The target was a bacterial STAS domain-containing protein, and the binder was a nanobody, numbered here sequentially along its chain rather than by an antibody scheme.

Target sequence: MPKVEVRISGAPEKEKIQSKLAFSAIVKGDVIIQSRLESDATLNDHLVWLWGMLKNERRFLKTLQAEGARISCHCTTSKREIHLLPNAAEMIHLLGIELIIETKSSS

Starting nanobody: QVQLVESGGGLVQAGGSLRLSCAASESLSSFFAMGWFRQAPGPEREFVATIRYSGGITYYRNSVKGRFTISRDNAKNTVYLQMNNMKPEDTAVYYCAANRRIISSYPEDYDYWGQGTQVTVSS

Predicted complex (target, then binder):
């Protein structure tokens, strides 16, 4: 089942970022926004959830990237088939961030 | 001050149906999301279903998809859980919960809770 989060790496002033971005945490030096849906929700459900949290922060994200931060959405899944619907693809495009999908071998 | 009161629990045979109700003491519009959680013997309350007030968007635990339906009646300030094709593993105390900030499957994101209603599914 997919596990999905946005990671902001390499940014200064991480506590200011955390206070501005709801439900974020600092983990190993990165600012993380983890999807609050269960891990067995679909990738598209998780991306819609993250869009709802971040759509009004797009300018802020661009400012962080201009200051050298690397911002990406990470998805970890064991599924062999990954469905990315057009609306979720558009949301990633509009956020201006990379989607990274890490597949683990299924048992 | 906020009160959530569950009703509709009881004993049902496997394959049967029950409908739970959760009456809120204020307008449902004051909440961002409402949901149902359940607790069987074990350490945690388990997410069942949640509904966002705006737009009525719903999310379900996978093991209940296609069998359970969350819905609401805004005029009665009531949220429902229709449970069909019930299985012994659905046996639990079911809790209604609400919060004013987020759609979530995690119990710690919910600020208001009912007292719970027992649901028992006989095999």

The target's site combined helical residues (D45, V48, W49, W51, G52 and M53) with loop residues (A22, F23, R36, L37, E38, D40, K55 and N56). Every structure here was computed rather than measured, and every verdict on binding came from a predicted score for the interface.

## Step 1: CDR2 and CDR3

The mutations R52L, S54D, S105Q and D111E together ranked higher than the starting nanobody and became the working design. In CDR2, previously unengaged positions reached the target: D54 formed a salt bridge with its K55, and L52 grazed G52 and K55. In CDR3, Q105 kept serine's main-chain pairing with target R36, while E111 made no steady contact. Elsewhere, binder F32, Y53 and I57 gained contacts as framework contacts with target E38 loosened. The new charge pair plausibly helped, but no mutation was tested alone.

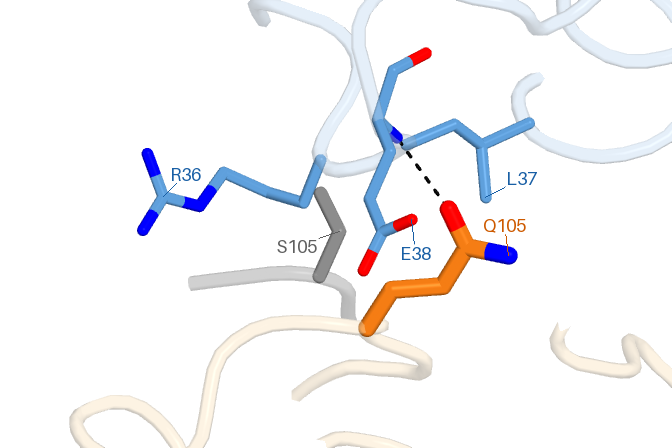
S105Q beside target R36, L37 and E38, with the old side chain gray, the new one orange and target residues blue. Throughout, dashed lines are the polar contacts of just the one model drawn; the description keeps to bonds found in a majority of the models.

## Step 2: Positions 57, 101, 102 and 106

Combining I57N, R101L, I102T and Y106K ranked far lower, and no reliable pose emerged. I57 had rested against target V48, I102 against F23, R36, W49 and M53, and Y106 against R36 and L37. Making all three more polar probably removed useful nonpolar packing.

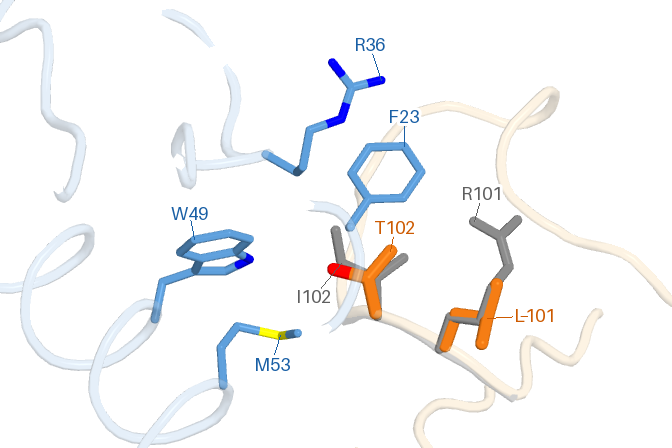
I102T and R101L, overlaid on the earlier pose, near target F23, R36, W49 and M53.

## Step 3: Positions 59 and 101

Y59N with R101L was predicted to be very harmful, leaving the binder's placement uncertain. In CDR2, Y59 had lain against target L37 and W49 and hydrogen-bonded to the backbone of D45 and W49. Asparagine probably lacked the reach for this, although losing R101's light contacts may also have mattered.

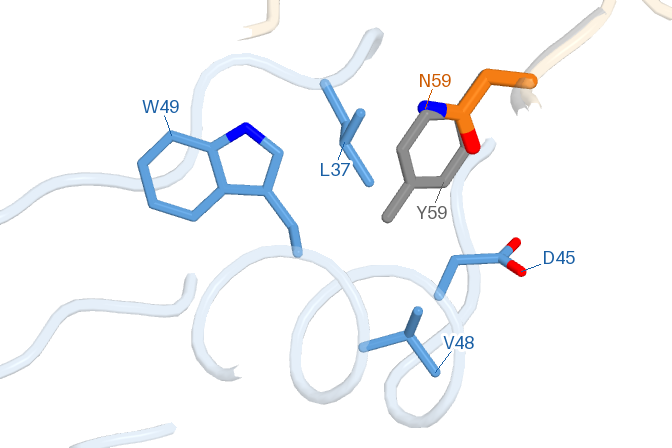
Y59N, superimposed on the earlier pose, with target L37, D45, V48 and W49.

## Step 4: Position 105

Q105T alone was superior by the score and was carried forward. Threonine preserved the main-chain pairing with target R36 and the packing against L37 and E38, and added a hydrogen bond to R36's backbone. Binder Y59 also settled against target D45. A short hydroxyl side chain seemed well placed to reach the loop's backbone.

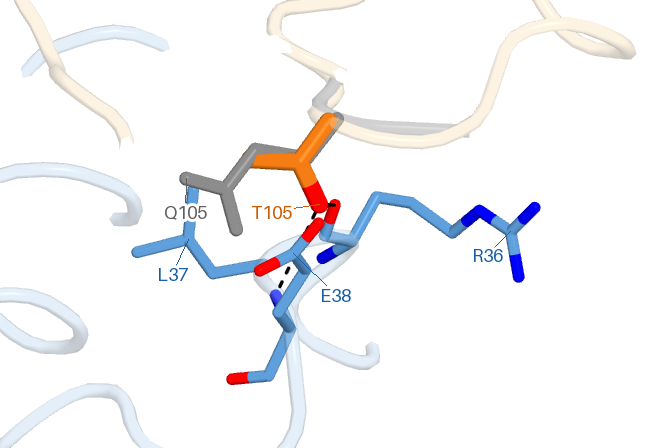
Q105T alongside target R36, L37 and E38.

## Step 5: Positions 57 and 59

Together, I57V and Y59W were expected to hurt greatly. V57 still touched target V48, and W59 covered L37, D45, V48 and W49, but tyrosine's hydrogen bonds to the helix backbone disappeared. A larger ring may have been a poor substitute for a well-placed hydroxyl, though the shorter V57 could have contributed.

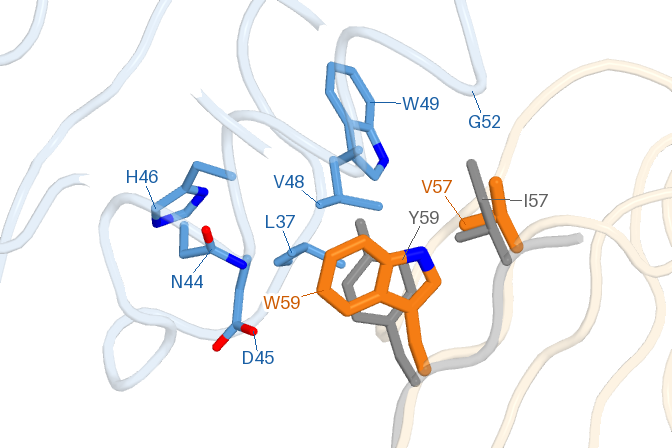
Y59W and I57V near target L37, D45, V48 and W49.

## Step 6: Positions 32 and 106

F32L and Y106S produced a far inferior score and no dependable pose. In CDR1, F32 had contacted target M53, while Y106 had covered R36 and L37 and hydrogen-bonded to L37's backbone. Serine kept a hydroxyl but gave up the ring, possibly the costlier change.

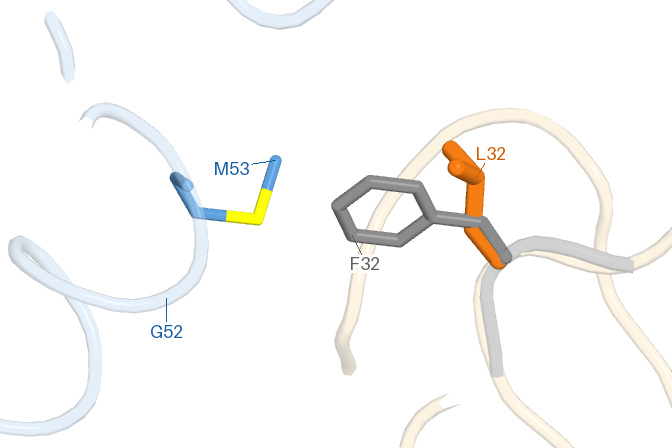
F32L, placed on the earlier pose, next to target G52 and M53.

## Step 7: Positions 32 and 102

The variant carrying F32M and I102F ranked much lower. M32 maintained contact with target M53, but F102 traded W49 for F23, and binder E108 lost its salt bridge to R36. The rigid ring may have fitted this hydrophobic patch less well than branched isoleucine.

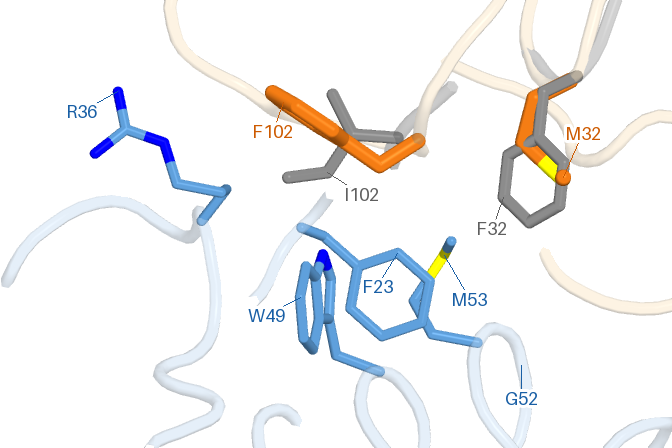
I102F and F32M among target F23, R36, W49 and M53.

## Step 8: Positions 106 and 109

Y106R plus D109S was predicted to be strongly harmful, and the complex could not be modelled with confidence. D109 had formed a salt bridge with target R36, against which Y106 also lay. Removing a negative charge and adding a positive one probably made this region inhospitable to that arginine.

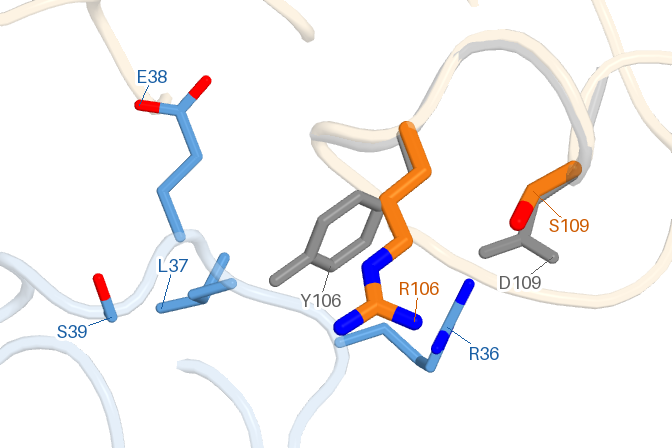
Y106R and D109S, overlaid on the earlier pose, beside target R36, L37 and E38.

## Step 9: Positions 102 and 106

Pairing I102F with Y106I ranked far below the working design, with no convincing pose. Both original residues had touched target R36, and I102 had also reached W49 and M53. Both replacements were hydrophobic, suggesting that shape mattered as well as nonpolar character.

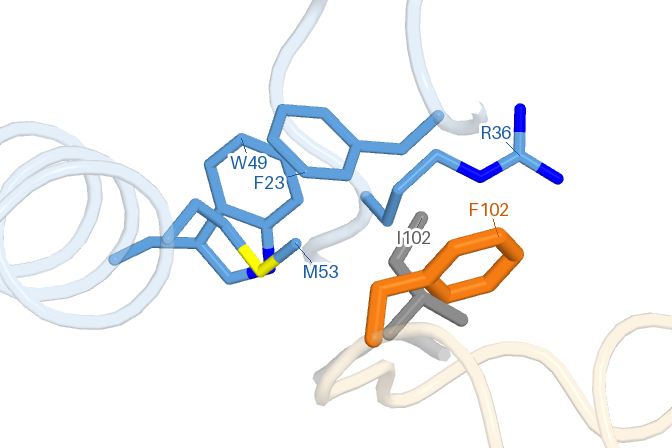
I102F with target F23, R36, W49 and M53.

## Step 10: Positions 102 and 106 again

I102T and Y106K were expected to hurt severely, and the pose was again unresolved. Threonine offered less nonpolar surface to target W49 and M53, while lysine brought a like charge toward R36. These mutations from step 2 thus sufficed for a large drop without the other two.

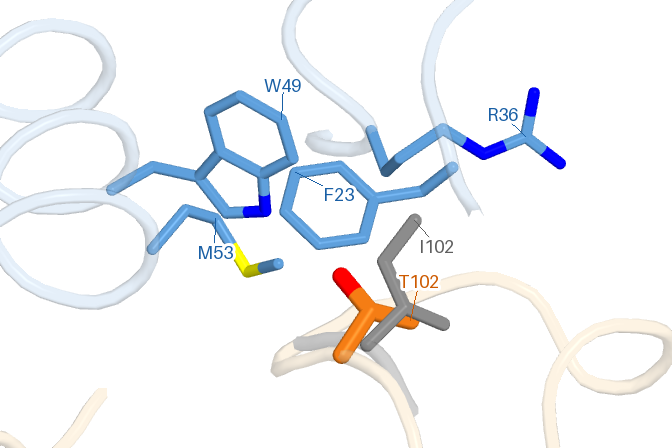
I102T with target F23, R36, W49 and M53.

## Step 11: Positions 103 and 106

I103L with Y106F was predicted to be helpful, and both entered the working design. L103 retained the backbone hydrogen bond and packing with target W49 but released G52 and M53. F106 lost tyrosine's hydrogen bond yet lay across R36, L37 and E38, suggesting that the ring mattered more than its hydroxyl. Binder L52, I57 and I102 gained packing against target G52, W51 and F23, respectively, while Y59 lost its hydrogen bonds and its contact with W49. The source of the net gain was unclear.

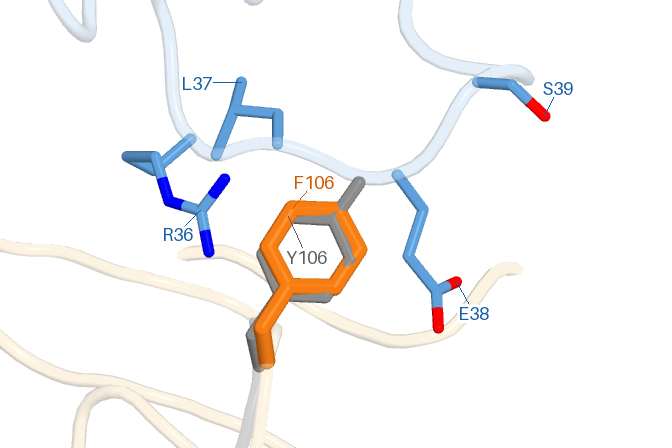
Y106F against target R36, L37 and E38.

## Step 12: Positions 32 and 105

F32V and T105Q ranked higher as a pair and were kept. The smaller V32 still reached target M53, and Q105 held the main-chain pairing with R36 while giving up threonine's extra hydrogen bond. Binder Y59 recovered its hydrogen bonds and W49 packing, although I57 left target W51 and I102 left M53. Since threonine had outranked glutamine in step 4, the gain may have come from valine or from the changed surroundings.

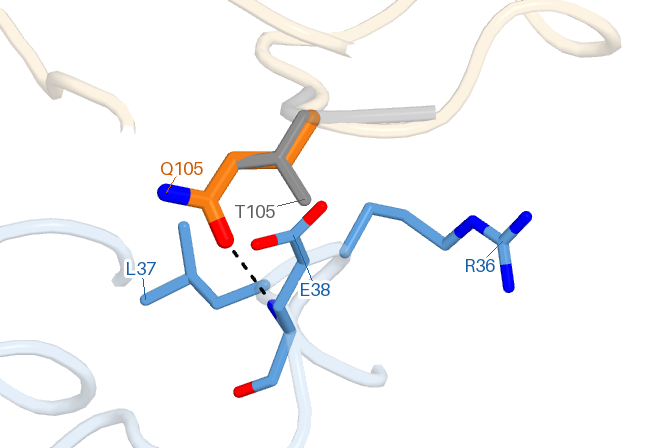
T105Q beside target R36, L37 and E38.

## Step 13: Position 59

On its own, Y59L was far inferior by the score. Leucine only brushed target L37 and W49 and had no hydroxyl for the backbone of D45 and W49. A new contact between framework F47 and target E38 did not compensate. Tyrosine's combination of reach, flat surface and polar tip appeared hard to replace.

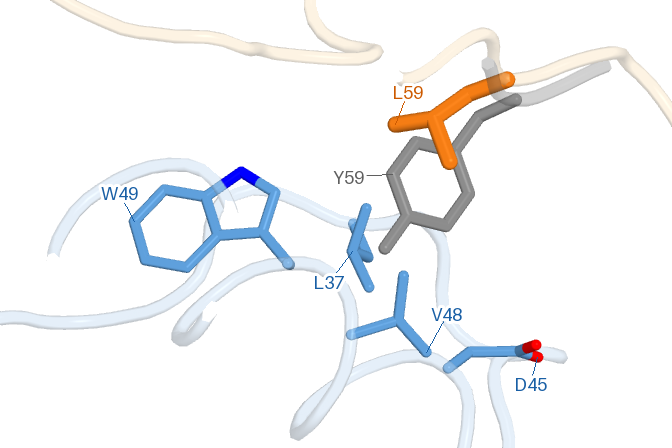
Y59L near target L37, D45, V48 and W49.

## Step 14: Positions 102 and 109

With I102Y and D109G, the design ranked much lower and had no trustworthy pose. Glycine could not supply aspartate's salt bridge to target R36, and tyrosine may have crowded the space isoleucine had filled among F23, R36 and W49.

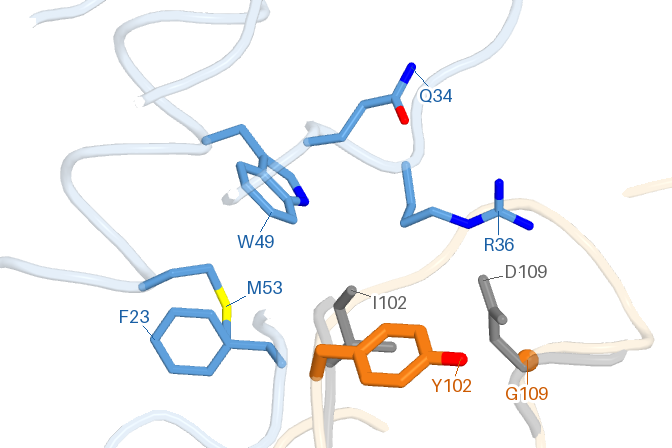
I102Y and D109G, laid over the earlier pose, near target F23, R36 and W49.

## Step 15: Positions 52, 53, 59 and 101

The set L52Y, Y53F, Y59D and R101Y was predicted to do great harm, yielding no credible placement. It added bulk where L52 had met target G52, removed the hydroxyl from Y53, which had hydrogen-bonded to N56, and replaced the R101 that lay against A22 and F23. Aspartate at 59 also risked repelling target D45. Any of these could have contributed.

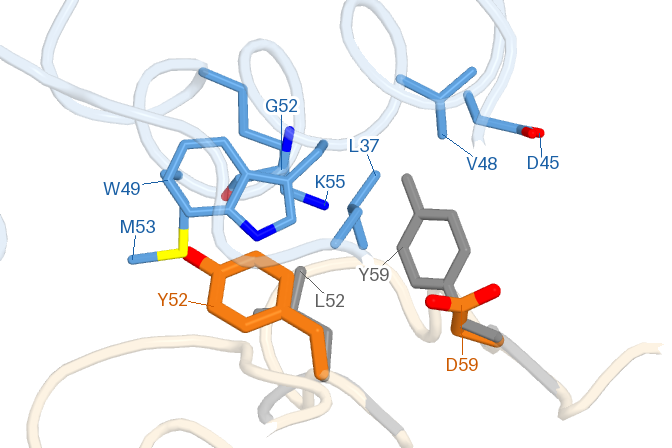
Y59D and L52Y, superimposed on the earlier pose, with target L37, D45, W49, G52 and K55.

## Step 16: Position 32

The single mutation V32Y ranked far lower. Tyrosine still touched target M53, but binder R101 lost contact with target A22, and S104 with R36. The large, polar-tipped ring may have disturbed CDR3, although size alone was an incomplete explanation, since earlier working designs had carried phenylalanine here.

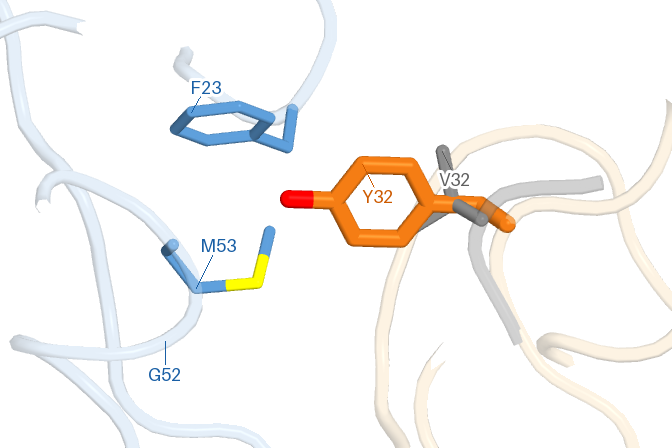
V32Y near target F23, G52 and M53.

## Step 17: Positions 102 and 106 revisited

I102S and F106T together were expected to hurt badly, and no firm pose was found. Small polar side chains probably could not replace I102's packing with target F23 and W49 or F106's coverage of R36, L37 and E38.

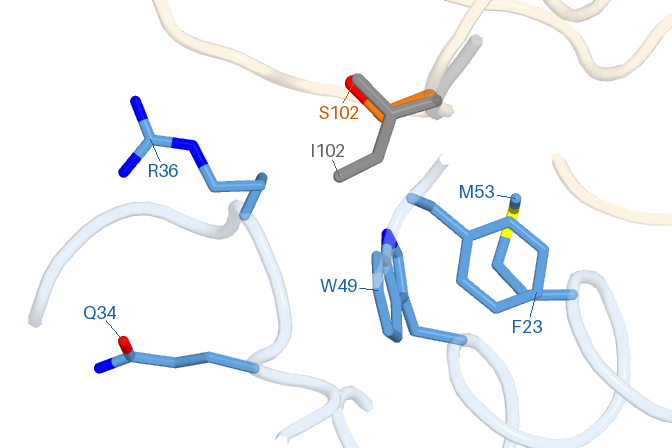
I102S, placed on the earlier pose, among target F23, R36, W49 and M53.

## Step 18: Positions 101 and 106

R101H combined with F106K was markedly inferior by the score. H101 only skimmed target F23 and M53, and K106 touched R36 but no longer L37 or E38. Binder V32 and S104 lost packing, and E108 lost its salt bridge to R36, consistent with lysine unsettling the charges there.

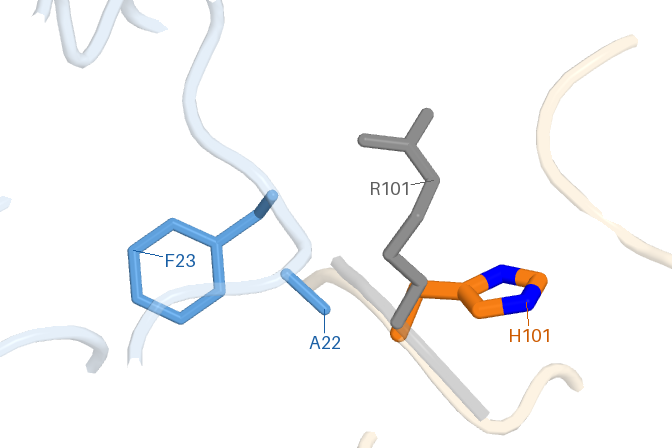
R101H beside target A22 and F23.

## What the predictions favored

The best design was that of step 12, which ranked far higher than the start and had a confidently predicted interface. It carried F32V, R52L, S54D, I103L, S105Q, Y106F and D111E.

Final nanobody: QVQLVESGGGLVQAGGSLRLSCAASESLSSFVAMGWFRQAPGPEREFVATILYDGGITYYRNSVKGRFTISRDNAKNTVYLQMNNMKPEDTAVYYCAANRRILSQFPEDYEYWGQGTQVTVSS

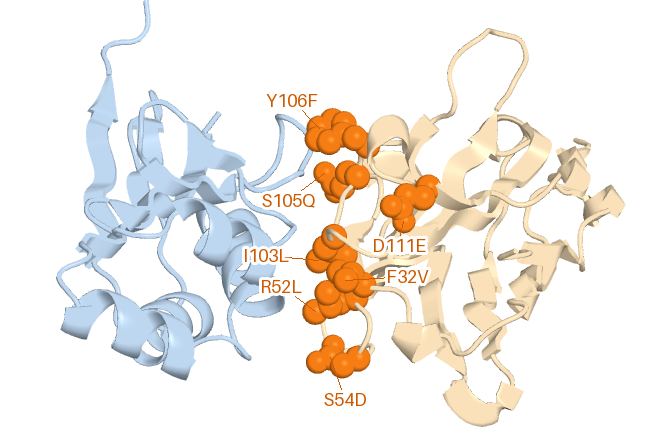
The final complex, with the target pale blue, the binder pale orange and side chains that differ from the start as orange spheres.

At the target's R36–E38 loop, the predictions favored a CDR3 that paired its backbone with R36 through position 105, where glutamine and threonine both served. An aromatic ring at 106 covered the loop, and acidic E108 and D109 complemented R36. Around target F23 and W49, the preferred residues were aliphatic: isoleucine at 102 and leucine at 103.

Along the helix, the clearest preference was tyrosine at binder position 59, packing against the target and hydrogen-bonding to its backbone. Nonpolar V32, L52 and I57 met target M53, G52 and V48, while Y53 and D54 supplied polar partners for N56 and K55.

The predictions argued most directly against leucine at 59 and tyrosine at 32, each tested alone. Evidence from combined mutations also discouraged other replacements of Y59, aromatic or small polar residues at 102, nonaromatic and especially positive residues at 106, and the loss of R101 or D109.